Nanobody design against a molluscan glycolipid transfer protein domain

An exposed tryptophan is the landmark of this site. It sits in a helix with a phenylalanine beside it, and together they give a binder a broad aromatic surface to cover. Around them lie more greasy side chains, a scatter of lysines and arginines, and one prominent aspartate. A good partner therefore has to offer both oily surface and well-placed charge.

The target is a glycolipid transfer protein domain-containing protein from Mollusca, and the sequence used may be only one domain of it. The binder is a nanobody. The effect of each edit was inferred from how a structure prediction model rated the interface. The structures are computed too, and nothing was measured.

Target sequence: MATFNKDKKHDFNLEIVLDSFKKCISEDQKVILLEYLSAYHELCRFFKLTGQIFSFVARDLEKKMKAIEYHLNSQHGNSYKTVQSMVAFEVQNKTALVKHPHAAGTRTLIRLHQALEFILAFMIRIREGDEHELMSKLAWEVYIETLYQHHGWFTRKLAALAVYMLPTKKQLIDVMCKHDYDRVMELVQQVVETGQPVYNMIQEVLKSNDLLHAL

Starting nanobody: QVQLQESGGGLVQAGGSLRLSCAASERLSSFASMGWFRQAPGREREFLAQIFVALGITYYAESVKDRTTISRDNAKNTVYLEMNNLNADDTGIYFCAASLDIWEGDEDEMDYWGQGTQVTVSS

Backbone model:
Amino acid sequence: MATFNKDKKHDFNLEIVLDSFKKCISEDQKVILLEYLSAYHELCRFFKLTGQIFSFVARDLEKKMKAIEYHLNSQHGNSYKTVQSMVAFEVQNKTALVKHPHAAGTRTLIRLHQALEFILAFMIRIREGDEHELMSKLAWEVYIETLYQHHGWFTRKLAALAVYMLPTKKQLIDVMCKHDYDRVMELVQQVVETGQPVYNMIQEVLKSNDLLHAL
Amino acid sequence: QVQLQESGGGLVQAGGSLRLSCAASERLSSFASMGWFRQAPGREREFLAQIFVALGITYYAESVKDRTTISRDNAKNTVYLEMNNLNADDTGIYFCAASLDIWEGDEDEMDYWGQGTQVTVSS
Repeated sequence: MATFNKDKKHDFNLEIVLDSFKKCISEDQKVILLEYLSAYHELCRFFKLTGQIFSFVARDLEKKMKAIEYHLNSQHGNSYKTVQSMVAFEVQNKTALVKHPHAAGTRTLIRLHQALEFILAFMIRIREGDEHELMSKLAWEVYIETLYQHHGWFTRKLAALAVYMLPTKKQLIDVMCKHDYDRVMELVQQVVETGQPVYNMIQEVLKSNDLLHAL
Repeated sequence: QVQLQESGGGLVQAGGSLRLSCAASERLSSFASMGWFRQAPGREREFLAQIFVALGITYYAESVKDRTTISRDNAKNTVYLEMNNLNADDTGIYFCAASLDIWEGDEDEMDYWGQGTQVTVSS
């Protein structure tokens, strides 16, 4: 069996994202929070390789993941094993949208969920797009469709700069996999196929609790 | 517990300049952004300037853009506001604020506020 890239310090490995999403849905159809965070940790490694602005975004996402991990390590940690149990616990206790002193896991999840919509949609556009499309144009179109409505003008300006500074499609693909184009495209498709059900399950949890527009 | 302390206010002559400091009790890297706001007597607080701390990227209210600079000194955990060509409309209490989160899109959602420093512009 071939062992894919094991260097965890500076090499992004799309197979790790795929493996984490595959493990994310339990037998009883719950989203396992630690596996969700594992996928996100690897995605943050990707952002850190992409440029300075995306490194800033990655550090922000890592702060959010730490906020969830704080609750996982608390006396209530058993409530945080799945997304469903976390949301139920925090809604019942009326803490789901709390910002201070520690952000609620649910509040934090909403932001990660919105970012994941962008990530998956962008992966679809990379897989389906032709080689002549500008990465900045693709990313901006996806941003308008996903994250734009959740951001104020200041964050929208940062986003515009970030997408403008995106590397070429070839450079992005090279970061995702150092082997070949066809393998990267196959992995991108599989990540979308395994990640979308995870996204959809979280979407339903948030929708059923009236949290889709709470922030 | 995060604390922000403004200094550098006081009486300034019209046409003059002002330089305010905001010292944070934590490293500036703990924040996503920091900004300056002001409130004139009887008016709502208004945005002046904001900086993404790690990137050094700045943004200014259009009304003050041409005479205002926000900057930071990471070693001193301090953010500065410089404003030139002051007039009476610049009189008010100036507040420093910090946000933990880039995903909150509204300056009204700043997480921490200083107590403010009075600036008075004499004619």

Residues are counted straight along each chain, not by an antibody numbering scheme. The landmark pair is Trp153 and Phe154 of the target. In the starting model, the nanobody's second loop (CDR2) laid Phe52, Ala54 and Leu55 over the target's Phe56 and its neighbors, while Tyr59 lay against Trp153. The third loop (CDR3) placed Ile102 and Trp103 near the target's Asp60, and its acidic residues faced Lys64, Lys99, Arg107 and Arg111. This was the first current lead.

The first candidate carried arginine in place of Ser30 (CDR1), glutamine in place of Leu55 (CDR2) and tyrosine in place of Asp111 (CDR3). It was predicted to bind far worse, and the current lead stayed. Leu55 had been packed against the target's Gln52, Ile53 and Phe56, and Asp111 had paired with Lys99. The model could not place the edited binder reliably, so no new contacts can be read. Swapping an oily side chain for a polar one and removing a negative charge may both have hurt.

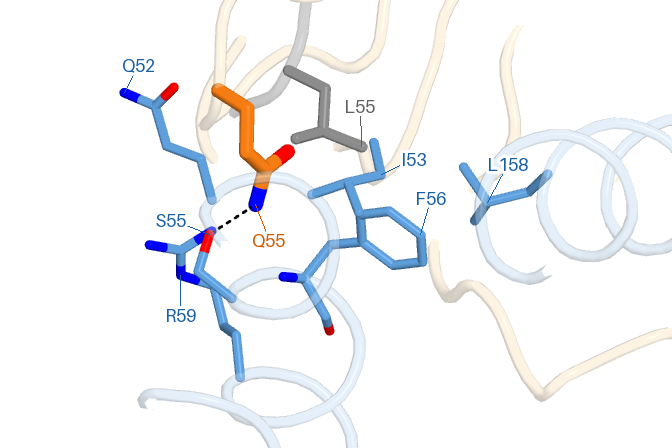
Glutamine in place of Leu55, near the target's Gln52, Ile53 and Phe56, with the old side chain gray, the new one orange and the target's residues blue. The close-ups each come from a single predicted structure, whose polar contacts are dashed; a bond that most other predictions lack is treated as absent in the text.

The next candidate combined methionine in place of Ala32 (CDR1), asparagine in place of Tyr59 (CDR2) and isoleucine in place of Leu100 (CDR3). It was expected to be a weaker binder and was not carried forward. Tyr59 had rested on the target's Trp153 and Lys157; Asn59 reached Trp153 and Phe154 instead. Met32 gained contact with Phe56 and Ile100 with Lys63, but the whole binder shifted, and Leu55 lost its hold on Gln52 and Ile53. The trade was probably a poor one, though no single edit can be blamed.

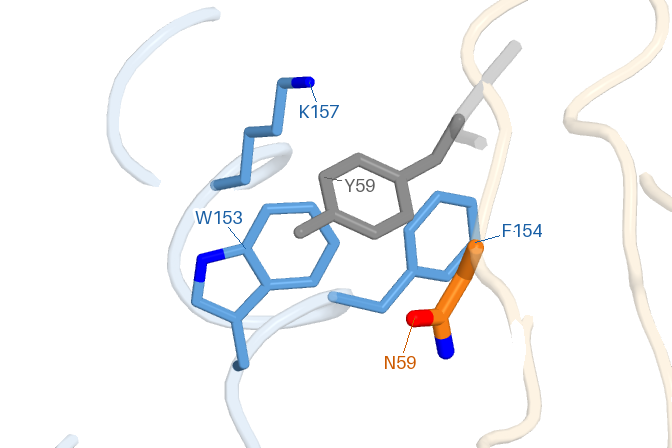
Asparagine in place of Tyr59, near the target's Trp153, Phe154 and Lys157.

Another candidate had threonine in place of Ser30, tryptophan in place of Tyr59 and lysine in place of Ile102 (CDR3). The set was predicted to be strongly deleterious, leaving the current lead unchanged. Ile102 had nestled against the target's Phe56, Val57 and Asp60, while its backbone hydrogen-bonded to Asp60 and Thr155. Again the model gave no dependable placement. A charged lysine is likely a poor substitute for isoleucine in such an oily spot, despite the nearby aspartate.

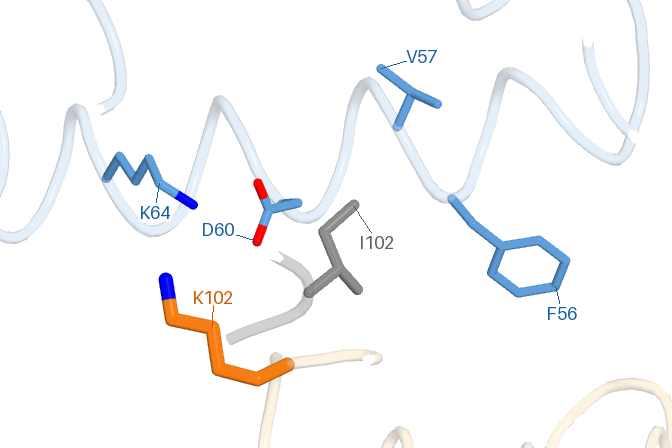
Lysine in place of Ile102, near the target's Phe56, Val57, Asp60 and Lys64.

Phenylalanine in place of Ile102 was then paired with glutamate in place of Tyr112 (CDR3). This candidate was predicted to bind worse, so it was set aside. Phe102 kept the oily contacts and added Leu158, but its backbone lost the hydrogen bond to Thr155. At the edge, Tyr112 had lain against the target's His100, which Glu112 hardly met. Either loss could account for the result.

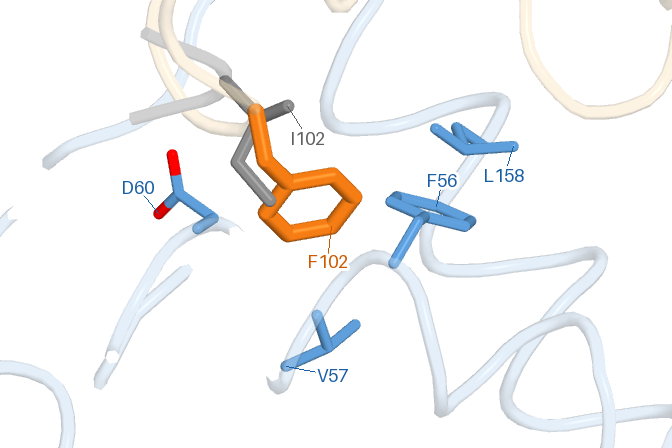
Phenylalanine in place of Ile102, near the target's Phe56, Val57, Asp60 and Leu158.

The following candidate carried one edit, glutamate in place of Trp103 (CDR3). It was predicted to bind far better and became the current lead. Trp103 had covered the target's Leu61, Lys64, Arg111, Leu147 and His151 and hydrogen-bonded to Asp60. Glu103 gave up much of that surface but formed a salt bridge with Lys64, still resting on Arg111 and His151. Asp101 also gained a salt bridge with Lys99. A negative charge probably suits this basic patch, even with Asp60 close by.

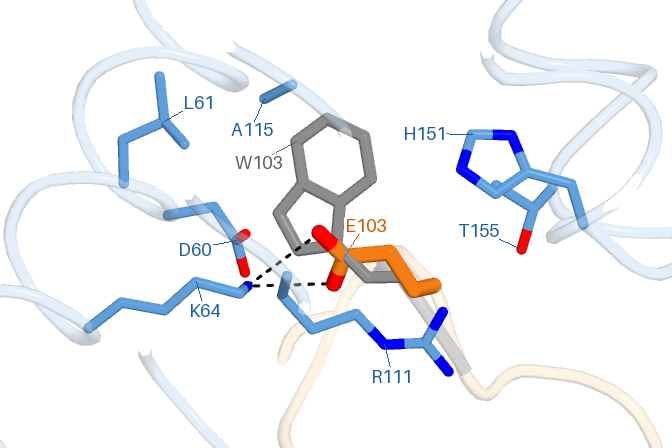
Glutamate in place of Trp103, near the target's Asp60, Lys64, Arg111 and His151.

Serine in place of Ala32 and glutamate in place of Ala54 (CDR2) came next. Together they were predicted to be beneficial, and both were carried forward. Residue 32 only grazed the target's Phe56 before and after. Glu54 kept Ala54's contact with Phe56 and added a salt bridge with Arg59. That new charge pairing is the likelier source of the gain, though the edits were not separated.

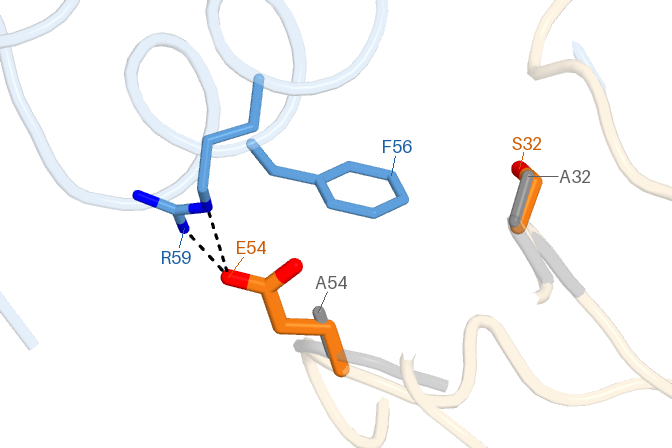
Glutamate in place of Ala54 and serine in place of Ala32, near the target's Phe56 and Arg59.

On this lead, aspartate in place of Ser30 was joined by tyrosine in place of Phe52 (CDR2). The pair was predicted to be neutral, and the current lead stayed. Tyr52 kept Phe52's packing on the target's Phe56, Phe154 and Leu158 and added a hydrogen bond to the backbone of Phe154. Asp30's backbone bonded to Lys63. Against this, Tyr59 lost its contact with Trp153, which may have cancelled the gains.

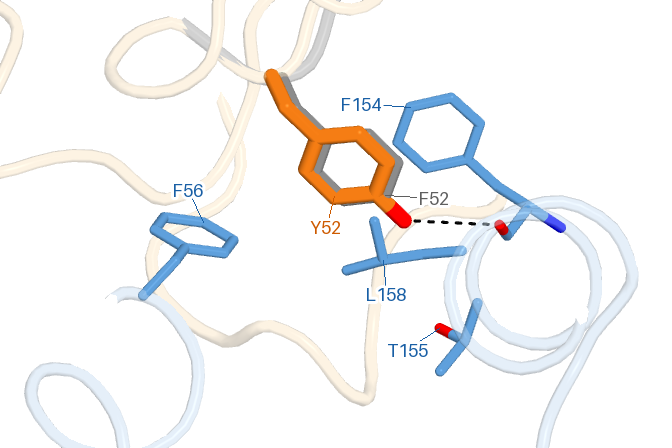
Tyrosine in place of Phe52, near the target's Phe56, Phe154, Thr155 and Leu158.

Histidine in place of Phe52 was tried alone. It was expected to be a far weaker binder and was dropped. His52 still touched the target's Phe56, Phe154 and Leu158, so the direct contacts do not explain the size of the drop. Nearby, Leu55 let go of Gln52, and Tyr59 lost its hydrogen bond to the backbone of Lys157. Histidine's smaller, more polar ring may simply be a poorer match for this oily pocket.

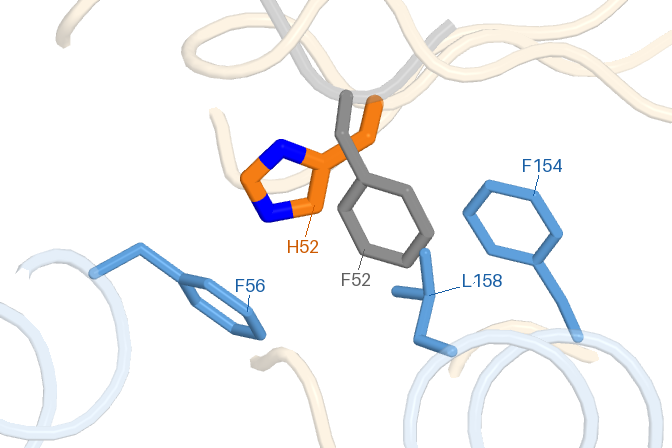
Histidine in place of Phe52, near the target's Phe56, Phe154 and Leu158.

A further candidate put alanine in place of Glu54, proline in place of Leu100 and tryptophan in place of Glu103. It was predicted to bind far worse, and the current lead held. Ala54 could not keep the salt bridge with the target's Arg59, and Trp103 lost the one with Lys64. Pro100 touched little, as Leu100 had. Losing two charge pairings at once is a plausible cause, but their shares are unknown.

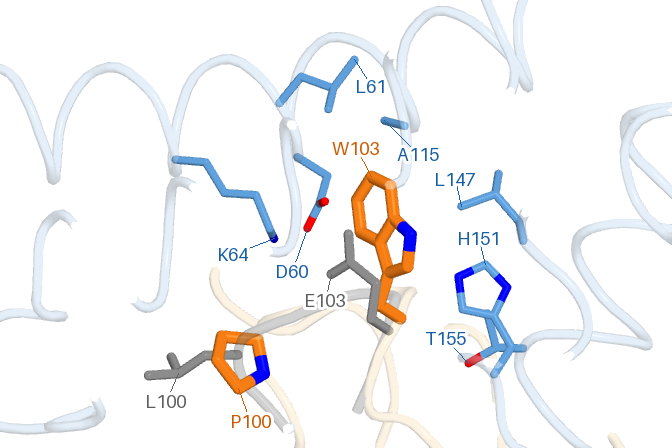
Tryptophan in place of Glu103 and proline in place of Leu100, near the target's Asp60, Lys64 and His151.

Next, tryptophan in place of Phe52 was combined with glycine in place of Glu104 (CDR3). The result was predicted to be neutral, so neither edit was kept. Trp52 held the same oily neighbors and reached the target's Thr155 as well. Gly104 gave up salt bridges with Lys99, Arg107 and Arg111. The larger ring may have made up for the lost charge, but this pairing cannot show it.

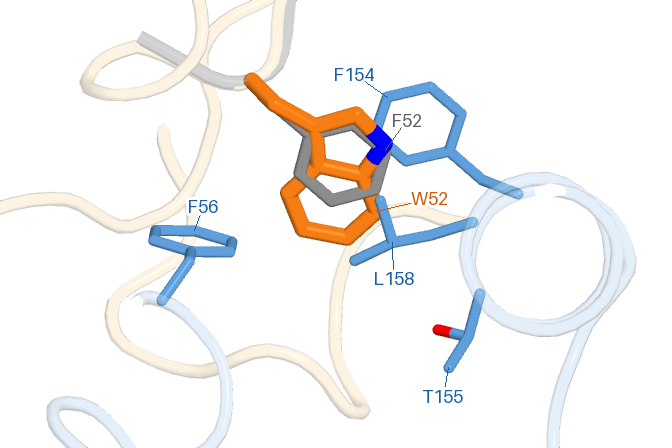
Tryptophan in place of Phe52, near the target's Phe56, Phe154, Thr155 and Leu158.

Phenylalanine in place of Leu55, tyrosine in place of Asp101 (CDR3) and glycine in place of Glu103 made up another candidate. It was predicted to bind far worse and was not adopted. Phe55 lost contact with the target's Gln52. Tyr101 lay on Lys63 and Lys64 but could not form Asp101's salt bridge, and Gly103 lost its own with Lys64. Removing two negative charges from a lysine-rich area probably mattered.

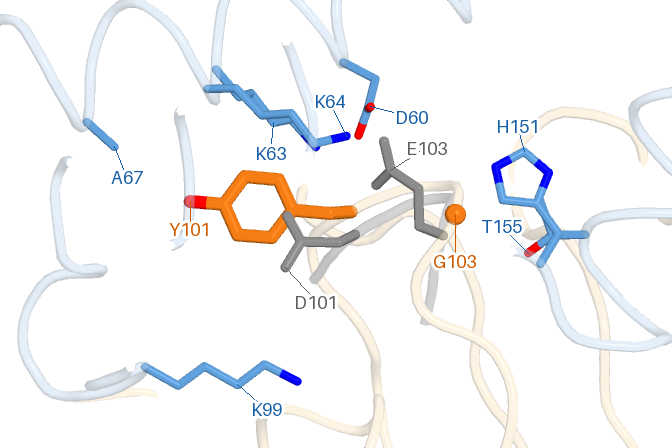
Glycine in place of Glu103 and tyrosine in place of Asp101, near the target's Asp60, Lys63, Lys64 and Lys99.

Glutamine in place of Glu103 and phenylalanine in place of Gly105 (CDR3) followed. The pair was predicted to be strongly deleterious, and the current lead remained. Gln103 stayed on the target's Arg111 and His151, even hydrogen-bonding to His151, but had no charge to pair with Lys64. Phe105 packed on Phe154 while Ser33 and Phe52 lost their hold there. The missing charge is one likely factor, and crowding by Phe105 may be another.

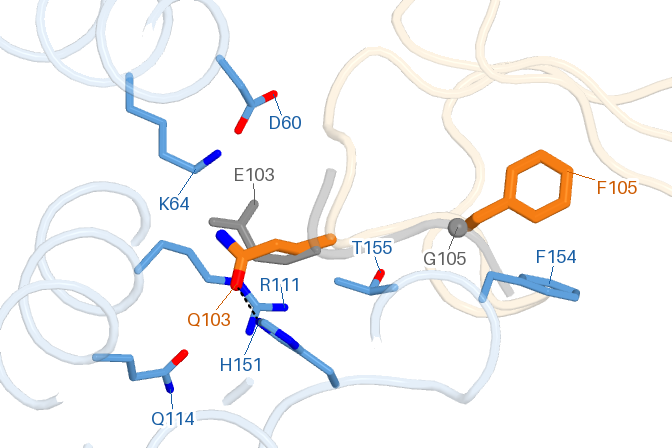
Glutamine in place of Glu103 and phenylalanine in place of Gly105, near the target's Lys64, His151 and Phe154.

Tryptophan in place of Phe52 returned, now with alanine in place of Thr58 and valine in place of Tyr59 (all CDR2). This candidate was expected to be a stronger binder and became the current lead. Trp52 kept the oily contacts and added the target's Lys157. Val59 stayed on Trp153 and Phe154 but gave up Tyr59's contacts with Lys157. Residue 58 had no steady contact either way. The wider aromatic surface of Trp52 may have helped, though the edits were not tested apart.

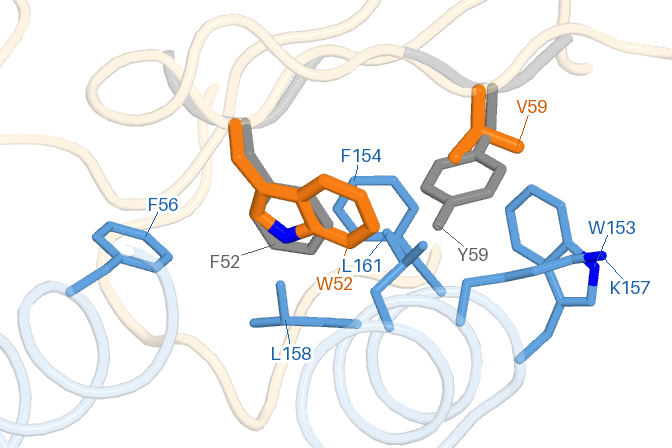
Tryptophan in place of Phe52 and valine in place of Tyr59, near the target's Phe56, Trp153, Phe154, Lys157 and Leu158.

Leucine in place of Gln50, isoleucine in place of Trp52 and methionine in place of Glu54, all in CDR2, were then tried together. The candidate was predicted to bind far worse and was rejected. Leu50 still met the target's Phe154. Ile52 lost Lys157, and Met54 rested on Phe56 and Arg59 without a salt bridge. Giving up both a large aromatic ring and a negative charge probably weakened this loop.

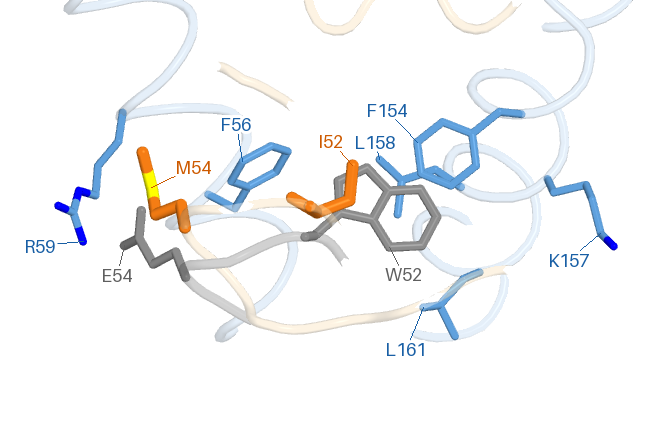
Isoleucine in place of Trp52 and methionine in place of Glu54, near the target's Phe56, Arg59, Phe154 and Lys157.

In CDR3, arginine in place of Gly105 was joined by threonine in place of Asp106. The two were predicted to be strongly deleterious, and the current lead stood. Asp106 had hydrogen-bonded to the backbone of the target's Trp153 and Phe154, whereas Thr106 made no lasting contact. Arg105 only brushed Gly152, and Glu104 lost its salt bridges with Arg107 and Arg111. An added positive charge beside a basic surface may have contributed.

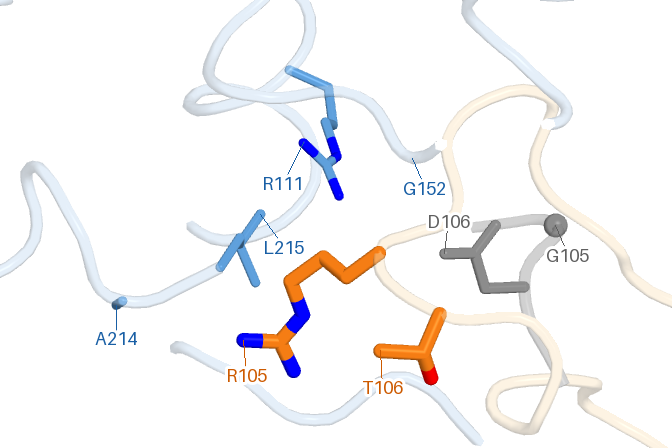
Arginine in place of Gly105 and threonine in place of Asp106, near the target's Arg111 and Gly152, with the old binder laid onto the new pose.

Proline in place of Glu103 was a lone edit. It was predicted to bind far worse and was not kept. The salt bridge with the target's Lys64 vanished, as did the contacts with Arg111 and His151. Pro103 moved onto Phe154, its backbone bonding to Thr155, and the binder shifted as a whole. Loss of the negative charge is a reasonable explanation, perhaps together with proline's rigidity.

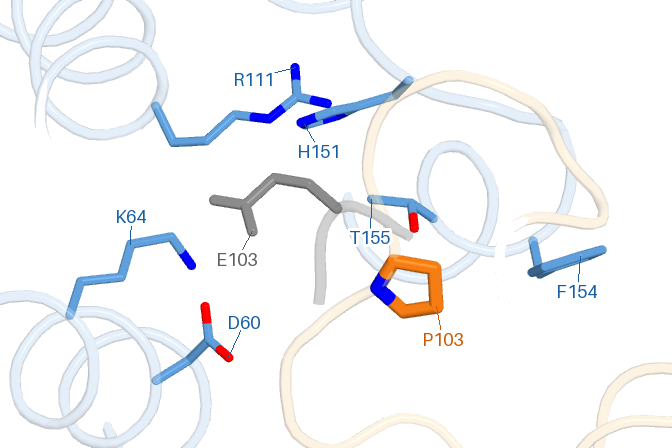
Proline in place of Glu103, near the target's Lys64, Arg111, His151, Phe154 and Thr155.

Arginine in place of Ser30 and histidine in place of Leu100 formed the next candidate. It was predicted to be neutral, and the current lead was retained. Both positions had only brushed the target, at Lys63 for residue 30 and at Asp60 and His100 for residue 100, and the new side chains did the same. With so little contact at stake, a small effect is unsurprising.

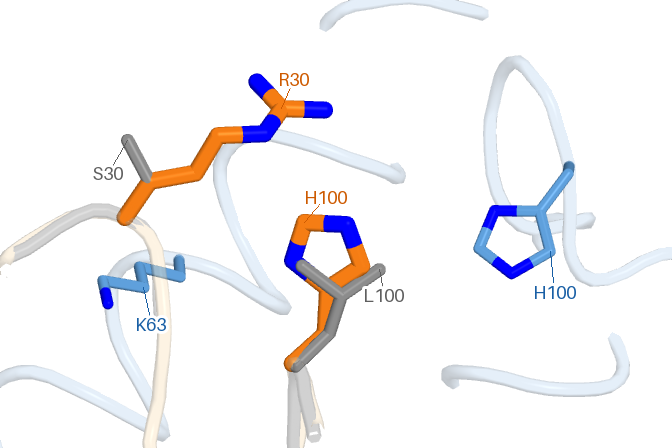
Histidine in place of Leu100 and arginine in place of Ser30, near the target's Lys63 and His100.

That left the lead with Trp52, Ala58 and Val59 as the overall best. It also carries Ser32, Glu54 and Glu103, and it is predicted to bind far better than the starting nanobody.

Final nanobody: QVQLQESGGGLVQAGGSLRLSCAASERLSSFSSMGWFRQAPGREREFLAQIWVELGIAVYAESVKDRTTISRDNAKNTVYLEMNNLNADDTGIYFCAASLDIEEGDEDEMDYWGQGTQVTVSS

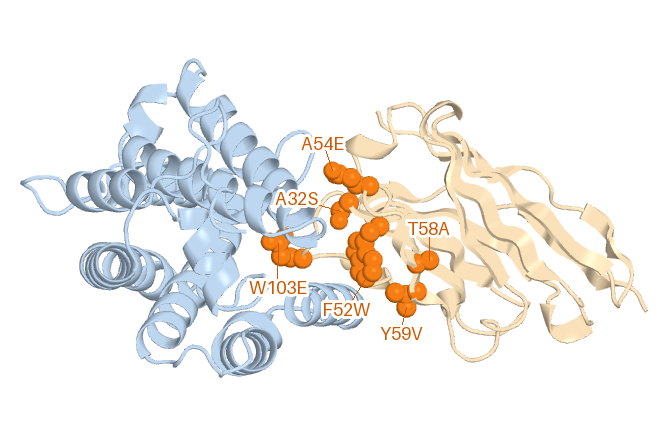
The whole final complex, with the target pale blue, the binder pale orange and the side chains that differ from the start shown as orange spheres.

What this target wants, as far as the predictions go, is an oily CDR2 flanked by well-placed negative charge. Position 103 gives the clearest lesson: they favor glutamate facing the target's Lys64. Glutamate alone brought a large predicted gain over tryptophan, proline alone a large loss, and tryptophan, glycine and glutamine all appeared in much weaker candidates. Position 52 favors a large aromatic ring over the target's Phe56, Phe154 and Leu158. Tryptophan is in the best design, tyrosine came out neutral in company, and histidine alone was far worse.

Other lessons are less certain because edits came together. Glutamate at 54 suits Arg59, and both candidates that removed it fared far worse. Leucine at 55 and isoleucine at 102 look worth keeping as oily contacts, and aspartates at 101, 106 and 111 as polar or charged ones. Position 59 accepts valine against Trp153 in the best design. Glycine at 105 seems safer than a bulky side chain. Positions 30 and 100 touch little and offer less to gain. The predictions advise against stripping negative charge facing the lysines and arginines, with one caution: losing Glu104 alongside Trp52 came out neutral, so not every acidic residue need matter equally.